# Mutants of a nanobody against a DUF7480 protein

The target is a DUF7480 domain-containing protein from Enterobacterales.

Target sequence: MHKFIIIPLVFLLSGCWHANDPRPVMVNADVSTNAGKLCVKAPDVSDDEYILYVDLFDYKEQKDIATIDFSANPVKLDEKNCLPSPDIQYEVNGKYAYRASTVLQKKQAKKINPHRRTIMATFFIKEVNGEKQAVDALNM

Starting nanobody, numbered sequentially along the chain: QLQLVESGGGLVQAGGSMRLSCAASGSGIYFWTGWHRQAPGKQRELVAAIFDGSTYYDDSVKGRFTISRDNTKNTVYLQMNSLKVEDTAVYYCARHFNLDDDPDYWGQGTQVTVSS

Backbone model:
């Protein structure tokens, strides 16, 4: 008598009928300063994930202030380590975005989508105790 | 530094075709490149975008407009066929980090005028 099942509605809502979407997965990364240098860490790193490209965008200047193209020699991601970052001088009270494009090489080879991530960390530069520090500006 | 330069705009008769080009300096292929347009008295709207083989089209242009990329020239094209007077606008190339967010880089724009 309690076997009236509303499975069809839940089944329709939970269906991933568009699962092969090629759009990259957007990921917010953690940002900090480690030994005076920018440290960005990506969460949930996949086995065989590689960085193809990194840039650093300056919101005040509305331009890229540094770029690194790894496409010829992709760098393997490691969830425990800081991602590659440009070694540049930041302005105090500046607002920046670190942005990386990655690929999951095994998924790409098998044509399984999605096989790209876009990793972003938006941050301010503050001076704390005489040291420049990156402070997460999440959703800024 | 990334720079986006549009070209190919001009005057065309309704029913005609035109191809716009967006040349990017730098590594724009790893993020979305979008074409936006702004008609007189209207807000700027995303028309088409491309990233790594993925494409987006606004419903108003599906089947008429085709976005493509030449990786060797770091250039994105918008092929516009079956043009209508309603397609008259300034067309802007832009880079999106995430397609659902506003672009973080804009070109200068190119005028497209469709005459009846």
């Amino acid at each position: 008598m309690h076997k009236f099942i509303i499975i069809p509605l839940v089944f329709l809502l939970s269906g991933c009928w568009h699962a092969n979407d090629p759009r990259p997965v957007m990921v917010n990364a953690d940002v900090s300063t480690n030994a005076g240098k920018l440290c960005v860490k990506a969460p949930d790193v996949s086995d065989d994930e590689y960085i193809l490209y990194v840039d650093l965008f300056d919101y005040k200047e509305q331009k890229d202030i540094a770029t690194i193209d790894f496409s010829a020699n992709p760098v393997k991601l490691d969830e425990k380590n800081c991602l590659p970052s440009p070694d540049i001088q930041y302005e105090v009270n500046g607002k920046y975005a670190y942005r990386a494009s990655t690929v999951l090489q095994k998924k790409q080879a098998k044509k399984i989508n999605p096989h790209r991530r876009t990793i972003m960390a938006t941050f301010f530069i503050k001076e704390v105790n005489g040291e420049k520090q990156a402070v997460d500006a999440l959703n800024m | 530094q990334l720079q986006l330069v549009e070209s190919g705009g001009g005057l065309v008769q309704a029913g005609g075709s035109m191809r716009l080009s967006c040349a990017a300096s730098g590594s724009g292929i790893y993020f979305w490149t979008g074409w936006h347009r702004q008609a007189p008295g209207k807000q700027r709207e995303l028309v088409a975008a491309i990233f790594d083989g993925s494409t987006y089209y606004d419903d108003s242009v599906k089947g008429r407009f085709t976005i493509s990329r030449d990786n060797t020239k770091n250039t994105v094209y918008l092929q516009m066929n079956s043009l209508k007077v309603e397609d008259t606008a300034v067309y802007y190339c832009a880079r999106h980090f995430n397609l659902d967010d506003d672009p973080d880089y804009w070109g200068q724009g190119t005028q497209v005028t469709v005459s009846s």

All structures and effects on binding described here are computed, not measured.

## 1. S27N and F97R

In the starting nanobody, the first baseline, Ser27 of CDR1 touches target Tyr53, while Phe97 of CDR3 lies against target Met26, Arg99, Thr118, Ile119 and Met120. With both mutations, predicted affinity falls sharply, and the mutant is dropped.

No reliable model of the complex emerges. Arginine may be repelled by target Arg99 and suit the methionines poorly, but its effect cannot be separated from that of S27N.

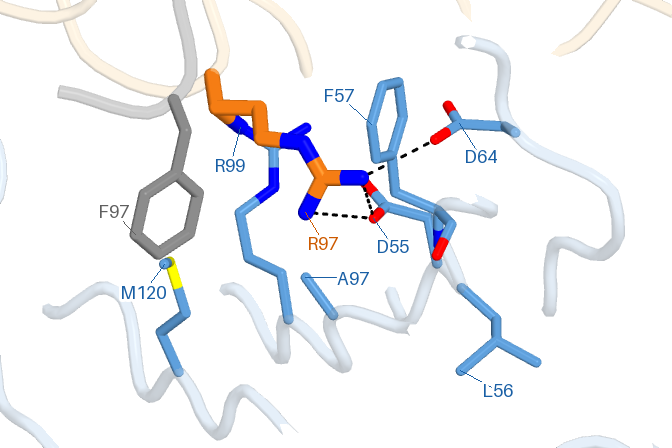
F97R near target Asp55, Phe57, Arg99 and Met120, with the old side chain in gray, the new one in orange and target residues in blue. The close-ups each come from a single predicted structure, whose polar contacts are dashed; the text follows the consensus of the predictions, so the two can differ.

## 2. R95S

Arg95 in CDR3 forms salt bridges with target Asp55 and Asp64, although it also sits near the positive target Arg99. Serine here is predicted to impair binding severely, so Arg95 stays.

The mutant cannot be placed on the target with certainty. A short, neutral serine presumably leaves the two acidic residues without their partner, which outweighs any relief from repulsion.

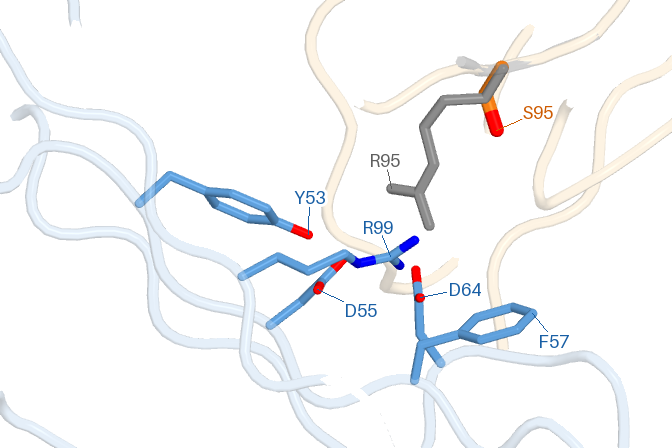
R95S overlaid on the baseline pose, with target Asp55, Asp64 and Arg99.

## 3. L99I

Leu99 in CDR3 makes no consistent contact with the target. Predicted affinity is essentially unchanged with isoleucine, and the baseline keeps leucine.

Ile99 finds no lasting partner either. Swapping similar hydrophobic side chains probably matters little when neither engages the target.

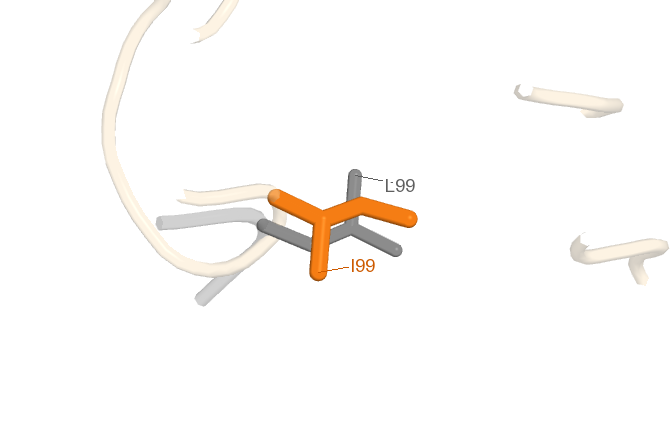
L99I, with no target residue close enough to be drawn.

## 4. D104Y

Asp104 in CDR3 rests against target Phe57 and forms a salt bridge with target Arg99. Tyrosine brings a large fall in predicted affinity and is not kept.

Its contacts are uncertain. A ring might seem a good neighbor for target Phe57, but the likely cost is the lost charge pairing, perhaps compounded by crowding.

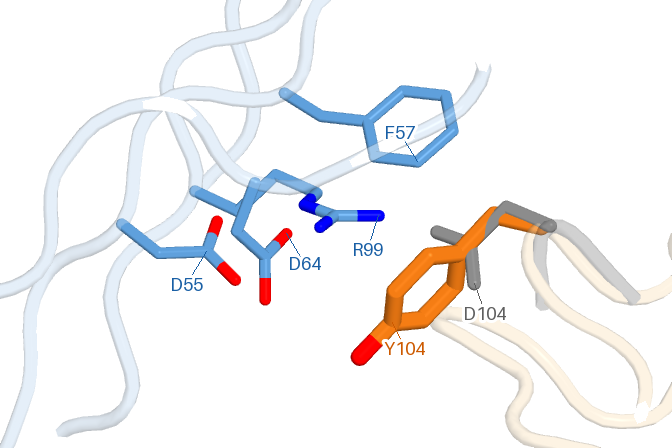
D104Y overlaid on the baseline pose, with target Asp55, Phe57, Asp64 and Arg99.

## 5. F31V and F97M

Phe31 in CDR1 contacts target Tyr53, Asp55 and Arg99, and binder Phe97 covers the patch around target Met26 and Met120. Together the mutations are predicted to impair binding greatly, and both phenylalanines stay.

The model settles on no clear arrangement. Both replacements are hydrophobic, which suggests that the size or flat shape of at least one ring matters.

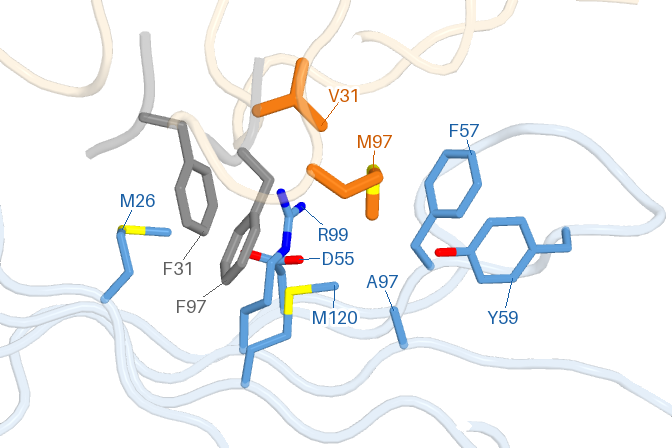
F31V and F97M, with target Met26, Asp55, Phe57, Arg99 and Met120.

## 6. W32D

Trp32 in CDR1 leans on Arg23 and Pro24 in a target loop. Predicted affinity falls with aspartate, leaving the baseline as it is.

No dependable contacts can be assigned. Aspartate could in principle pair with target Arg23, but it probably cannot replace the broad surface that tryptophan offers the proline.

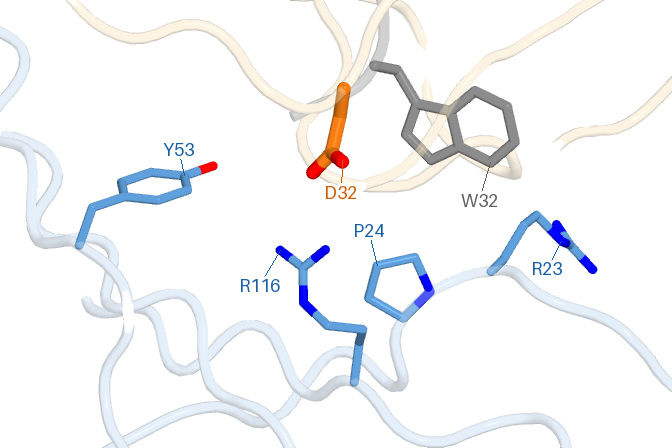
W32D, with target Arg23, Pro24, Tyr53 and Arg116.

## 7. F51D and D104A

Phe51 in CDR2 touches target Pro24, while binder Asp104 meets target Phe57 and Arg99. This mutant's predicted affinity falls far below the baseline's, and neither mutation is retained.

Its position on the target is unresolved. It gives up both an aromatic contact and a salt bridge, and either loss could be responsible.

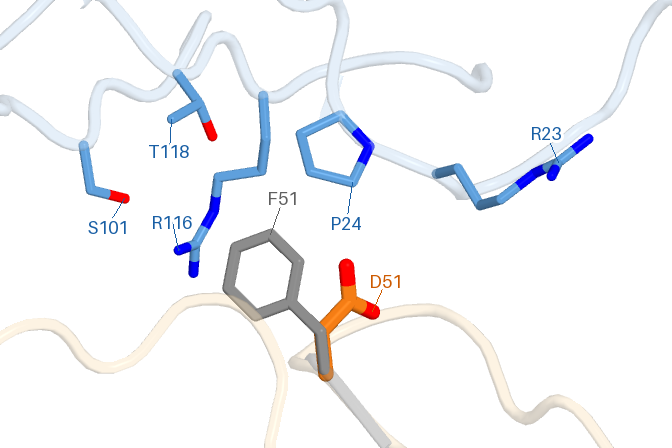
F51D overlaid on the baseline pose, with target Arg23, Pro24 and Arg116.

## 8. Y30M

Tyr30 in CDR1 lies against target Leu52 and Tyr53, with a hydrogen bond to target Ser71 and a backbone hydrogen bond to target Ser101. Methionine is predicted to improve binding greatly, and this mutant becomes the baseline.

Met30 itself has no persistent target contact, but the nanobody shifts. Binder Ile29 now reaches target Tyr53 and Thr67, and binder Phe51 also meets Tyr53. Meanwhile, binder Trp32 leaves target Arg23, and binder Phe97 leaves target Met26 and Met120. The tyrosine, despite its contacts, may have held the nanobody in a less favorable position.

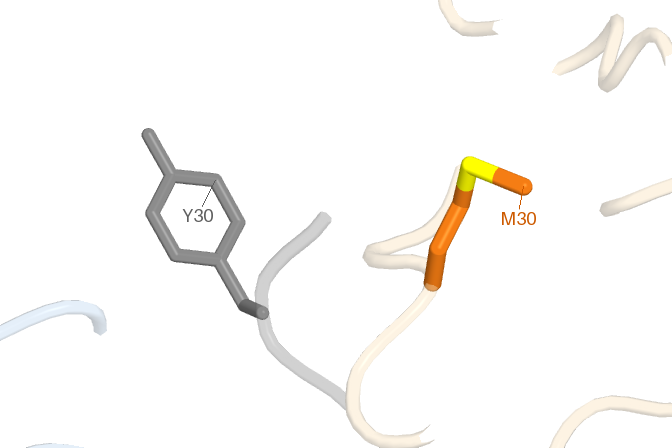
Y30M, with the old binder overlaid on the new pose and no target residue close enough to be drawn.

## 9. D52P

Asp52 in CDR2 sits against target Arg116 and forms a salt bridge with it. Predicted affinity falls with proline, so the Y30M baseline stands.

Pro52 makes a backbone hydrogen bond to target Arg116, and binder Phe51 gains contact with the same arginine. These apparently do not make up for the missing negative charge.

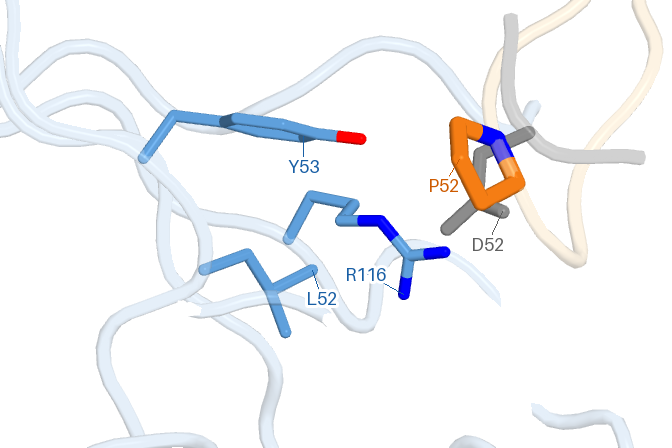
D52P, with target Leu52, Tyr53 and Arg116.

## 10. S54M and L99I

Ser54 in CDR2 only grazes target Pro22, His115 and Arg116. In the shifted pose, binder Leu99 touches target Arg23. Predicted affinity rises with the two mutations, and both join Y30M in the baseline.

Met54 lies against target Arg116, and Ile99 keeps the contact with target Arg23. Binder Tyr105 gains contact with target Lys63, while binder Tyr56 leaves target Pro22. Binder Asp52 loses its close packing against Arg116 but keeps the salt bridge.

Methionine plausibly helps by covering the hydrocarbon stem of target Arg116. However, L99I was tested alone only in the earlier pose, so neither mutation can take sole credit.

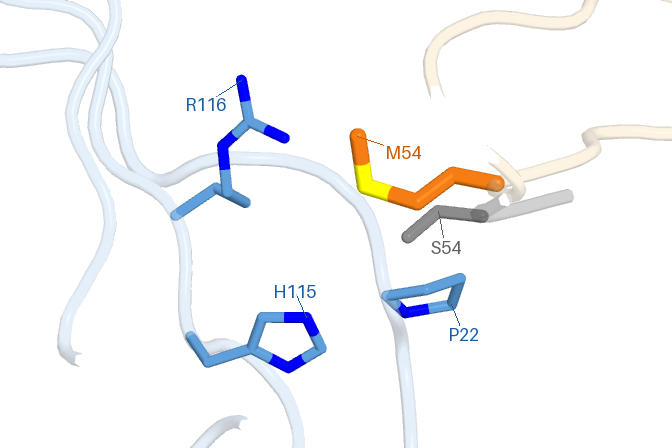
S54M, with target Pro22, His115 and Arg116.

## 11. F51V

Binder Phe51 now rests on target Tyr53. Valine is predicted to impair binding severely and is discarded.

The modelled complex is too uncertain to show new contacts. Valine is hydrophobic but probably too short to reach the tyrosine as the phenyl ring does.

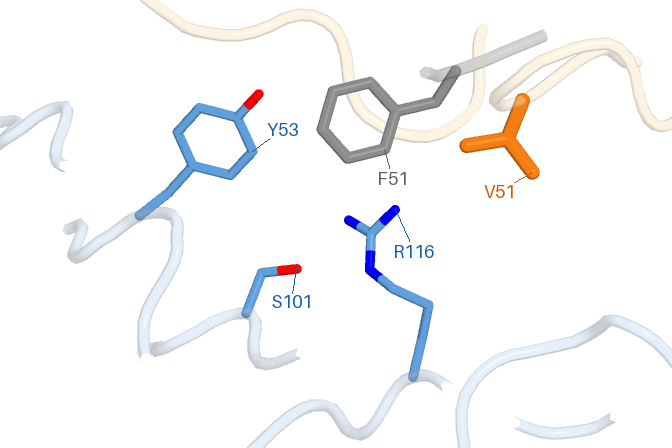
F51V, with target Tyr53, Ser101 and Arg116.

## 12. F97L and N98F

In the baseline's CDR3, Phe97 contacts target Asp55, Arg99, Ala100, Ser101 and Thr118. Its neighbor Asn98 touches that threonine and hydrogen-bonds to it. Predicted affinity falls steeply when both are changed, and the pair is set aside.

No well-defined complex results. Leucine may fit the ring's site poorly, while phenylalanine at binder position 98 adds bulk and has no side-chain group for the hydrogen bond. Either could explain the fall.

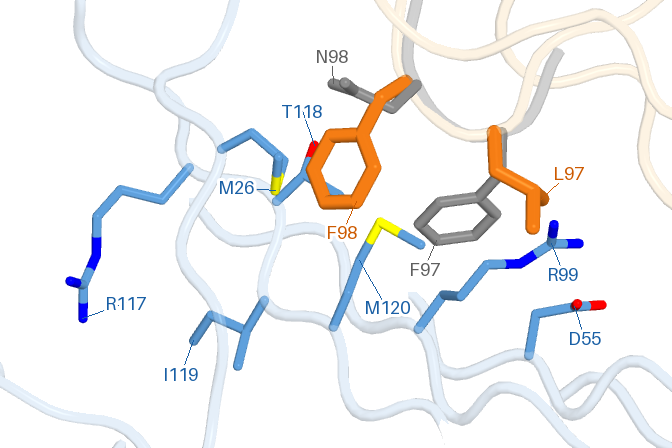
F97L and N98F overlaid on the baseline pose, with target Asp55, Arg99, Thr118 and Met120.

## 13. D101A

Asp101 in CDR3 just brushes target Met120. Alanine leaves predicted affinity about level and is not carried forward.

Ala101 touches target Met26. This small nonpolar contact seems to be worth no more than the aspartate it replaces.

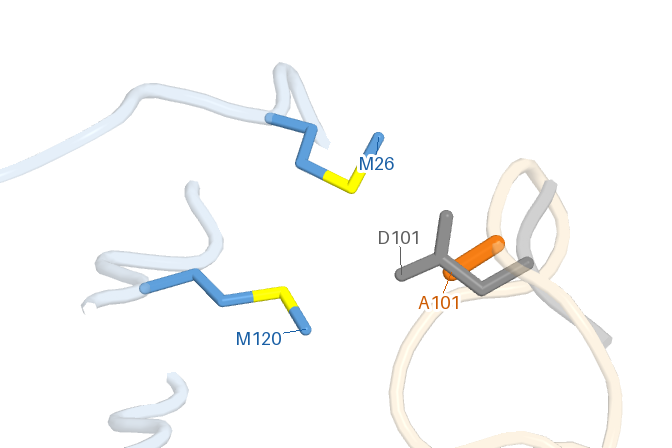
D101A, with target Met26 and Met120.

## 14. D52E and F97S

Binder Asp52 pairs with target Arg116, and binder Phe97 lies across the target strands bearing Asp55, Arg99 and Thr118. The double mutation is predicted to impair binding greatly, and the baseline holds.

The mutant's contacts cannot be established. Losing the ring is a plausible cause, since glutamate preserves the charge at position 52, but its extra length could also disturb the salt bridge.

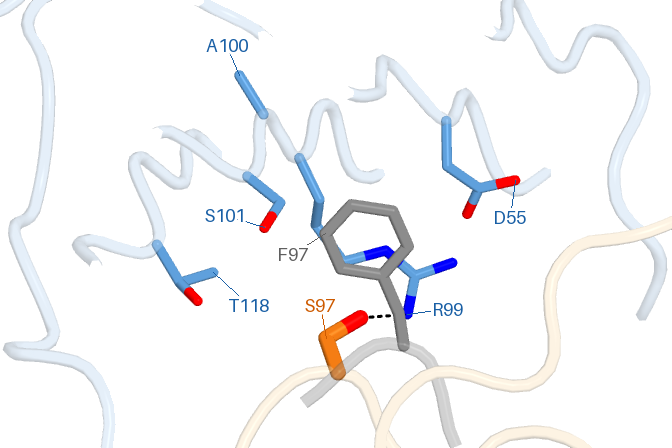
F97S, with target Asp55, Arg99, Ala100, Ser101 and Thr118.

## 15. D52Q

This mutation puts a neutral amide in place of binder Asp52, the salt-bridge partner of target Arg116. Predicted affinity falls, and aspartate is retained.

Gln52 hydrogen-bonds to target Tyr53 and Arg116. As with proline, neutral hydrogen bonding appears to be a poorer match for this arginine than a negative charge.

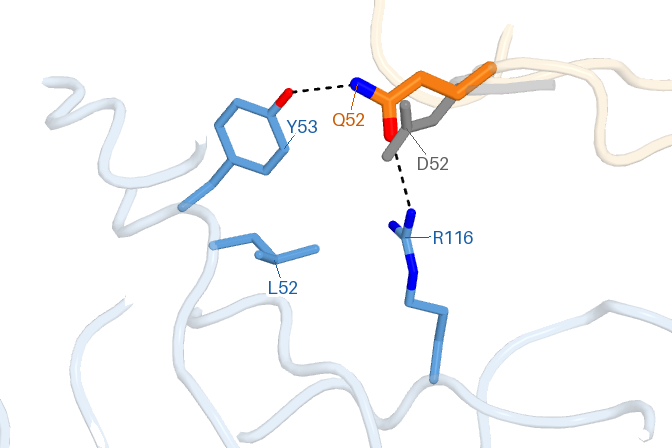
D52Q, with target Leu52, Tyr53 and Arg116.

## 16. D104Y on the current baseline

Binder Asp104 still touches target Phe57 and pairs with target Arg99, but now also lies near the negative target Asp64. With tyrosine, predicted affinity again falls sharply, so Asp104 remains.

The model gives no trustworthy placement. The similar result on two baselines suggests that a compact acid beside target Arg99 is worth the nearby like charge.

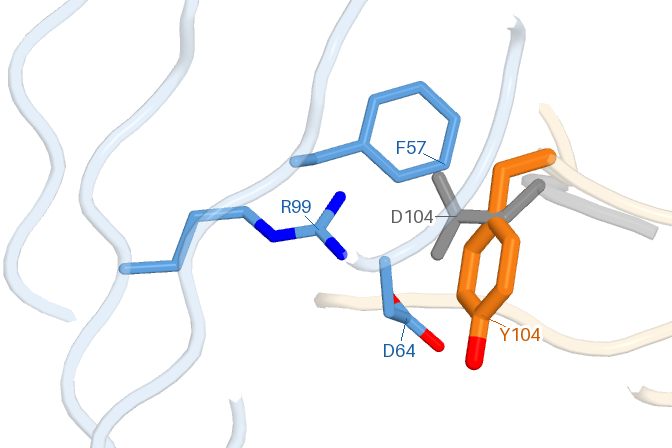
D104Y overlaid on the baseline pose, with target Phe57, Asp64 and Arg99.

## 17. Y105T

Tyr105 in CDR3 lies along target Lys63 and Asp64, hydrogen-bonding to both the backbone and side chain of the latter. Threonine is predicted to impair binding severely and is not adopted.

Thr105 makes no sustained target contact, and binder Phe97 loses touch with target Ser101. Threonine keeps a hydroxyl but probably lacks the reach to use it here.

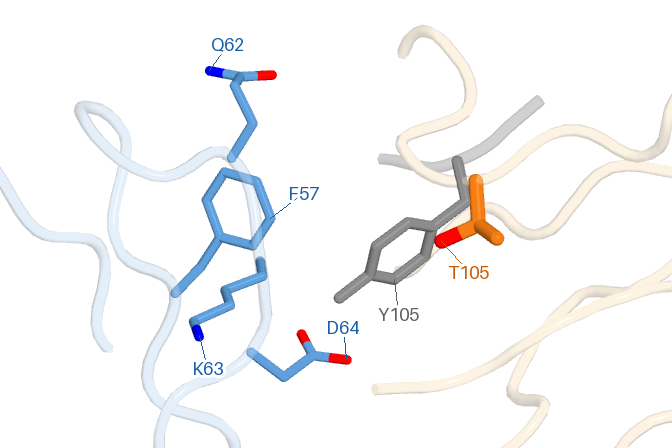
Y105T, with target Phe57, Gln62, Lys63 and Asp64.

## The resulting design

The best design overall is mutant 10, which carries Y30M, S54M and L99I. Its predicted affinity is far above that of the start, and its interface is modelled with confidence.

Final sequence: QLQLVESGGGLVQAGGSMRLSCAASGSGIMFWTGWHRQAPGKQRELVAAIFDGMTYYDDSVKGRFTISRDNTKNTVYLQMNSLKVEDTAVYYCARHFNIDDDPDYWGQGTQVTVSS

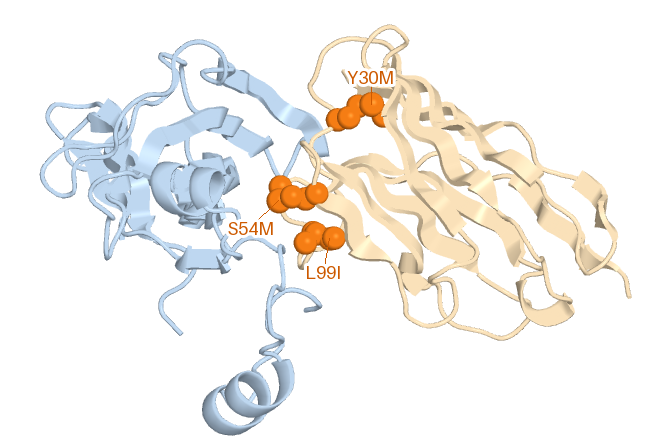
The whole final complex, with the target in pale blue, the binder in pale orange and the side chains that differ from the start as orange spheres.

## What the target wants from a binder

The predictions favor matched charges: binder Asp52 with target Arg116, binder Arg95 with target Asp64, and binder Asp104 with target Arg99. Every neutral replacement tried at these positions lowers predicted affinity. Binder Asp100 also pairs with target Arg23, though its contribution is untested.

They also favor large aromatic side chains: binder Trp32 on target Pro24, binder Phe51 on target Tyr53, and binder Tyr105 on target Lys63 and Asp64. Binder Phe31 and Phe97 look worth keeping too, although they are only ever changed alongside other residues.

At binder position 30, the predictions strongly prefer methionine to tyrosine, apparently because it lets binder Ile29 and Phe51 settle against target Tyr53. Binder Met54 and Ile99 are favored as a pair, beside target Arg116 and Arg23, and binder position 101 accepts either aspartate or alanine. The changes to avoid, on these predictions, are neutralizing the tested salt bridges and shrinking the rings that contact the target in the final pose.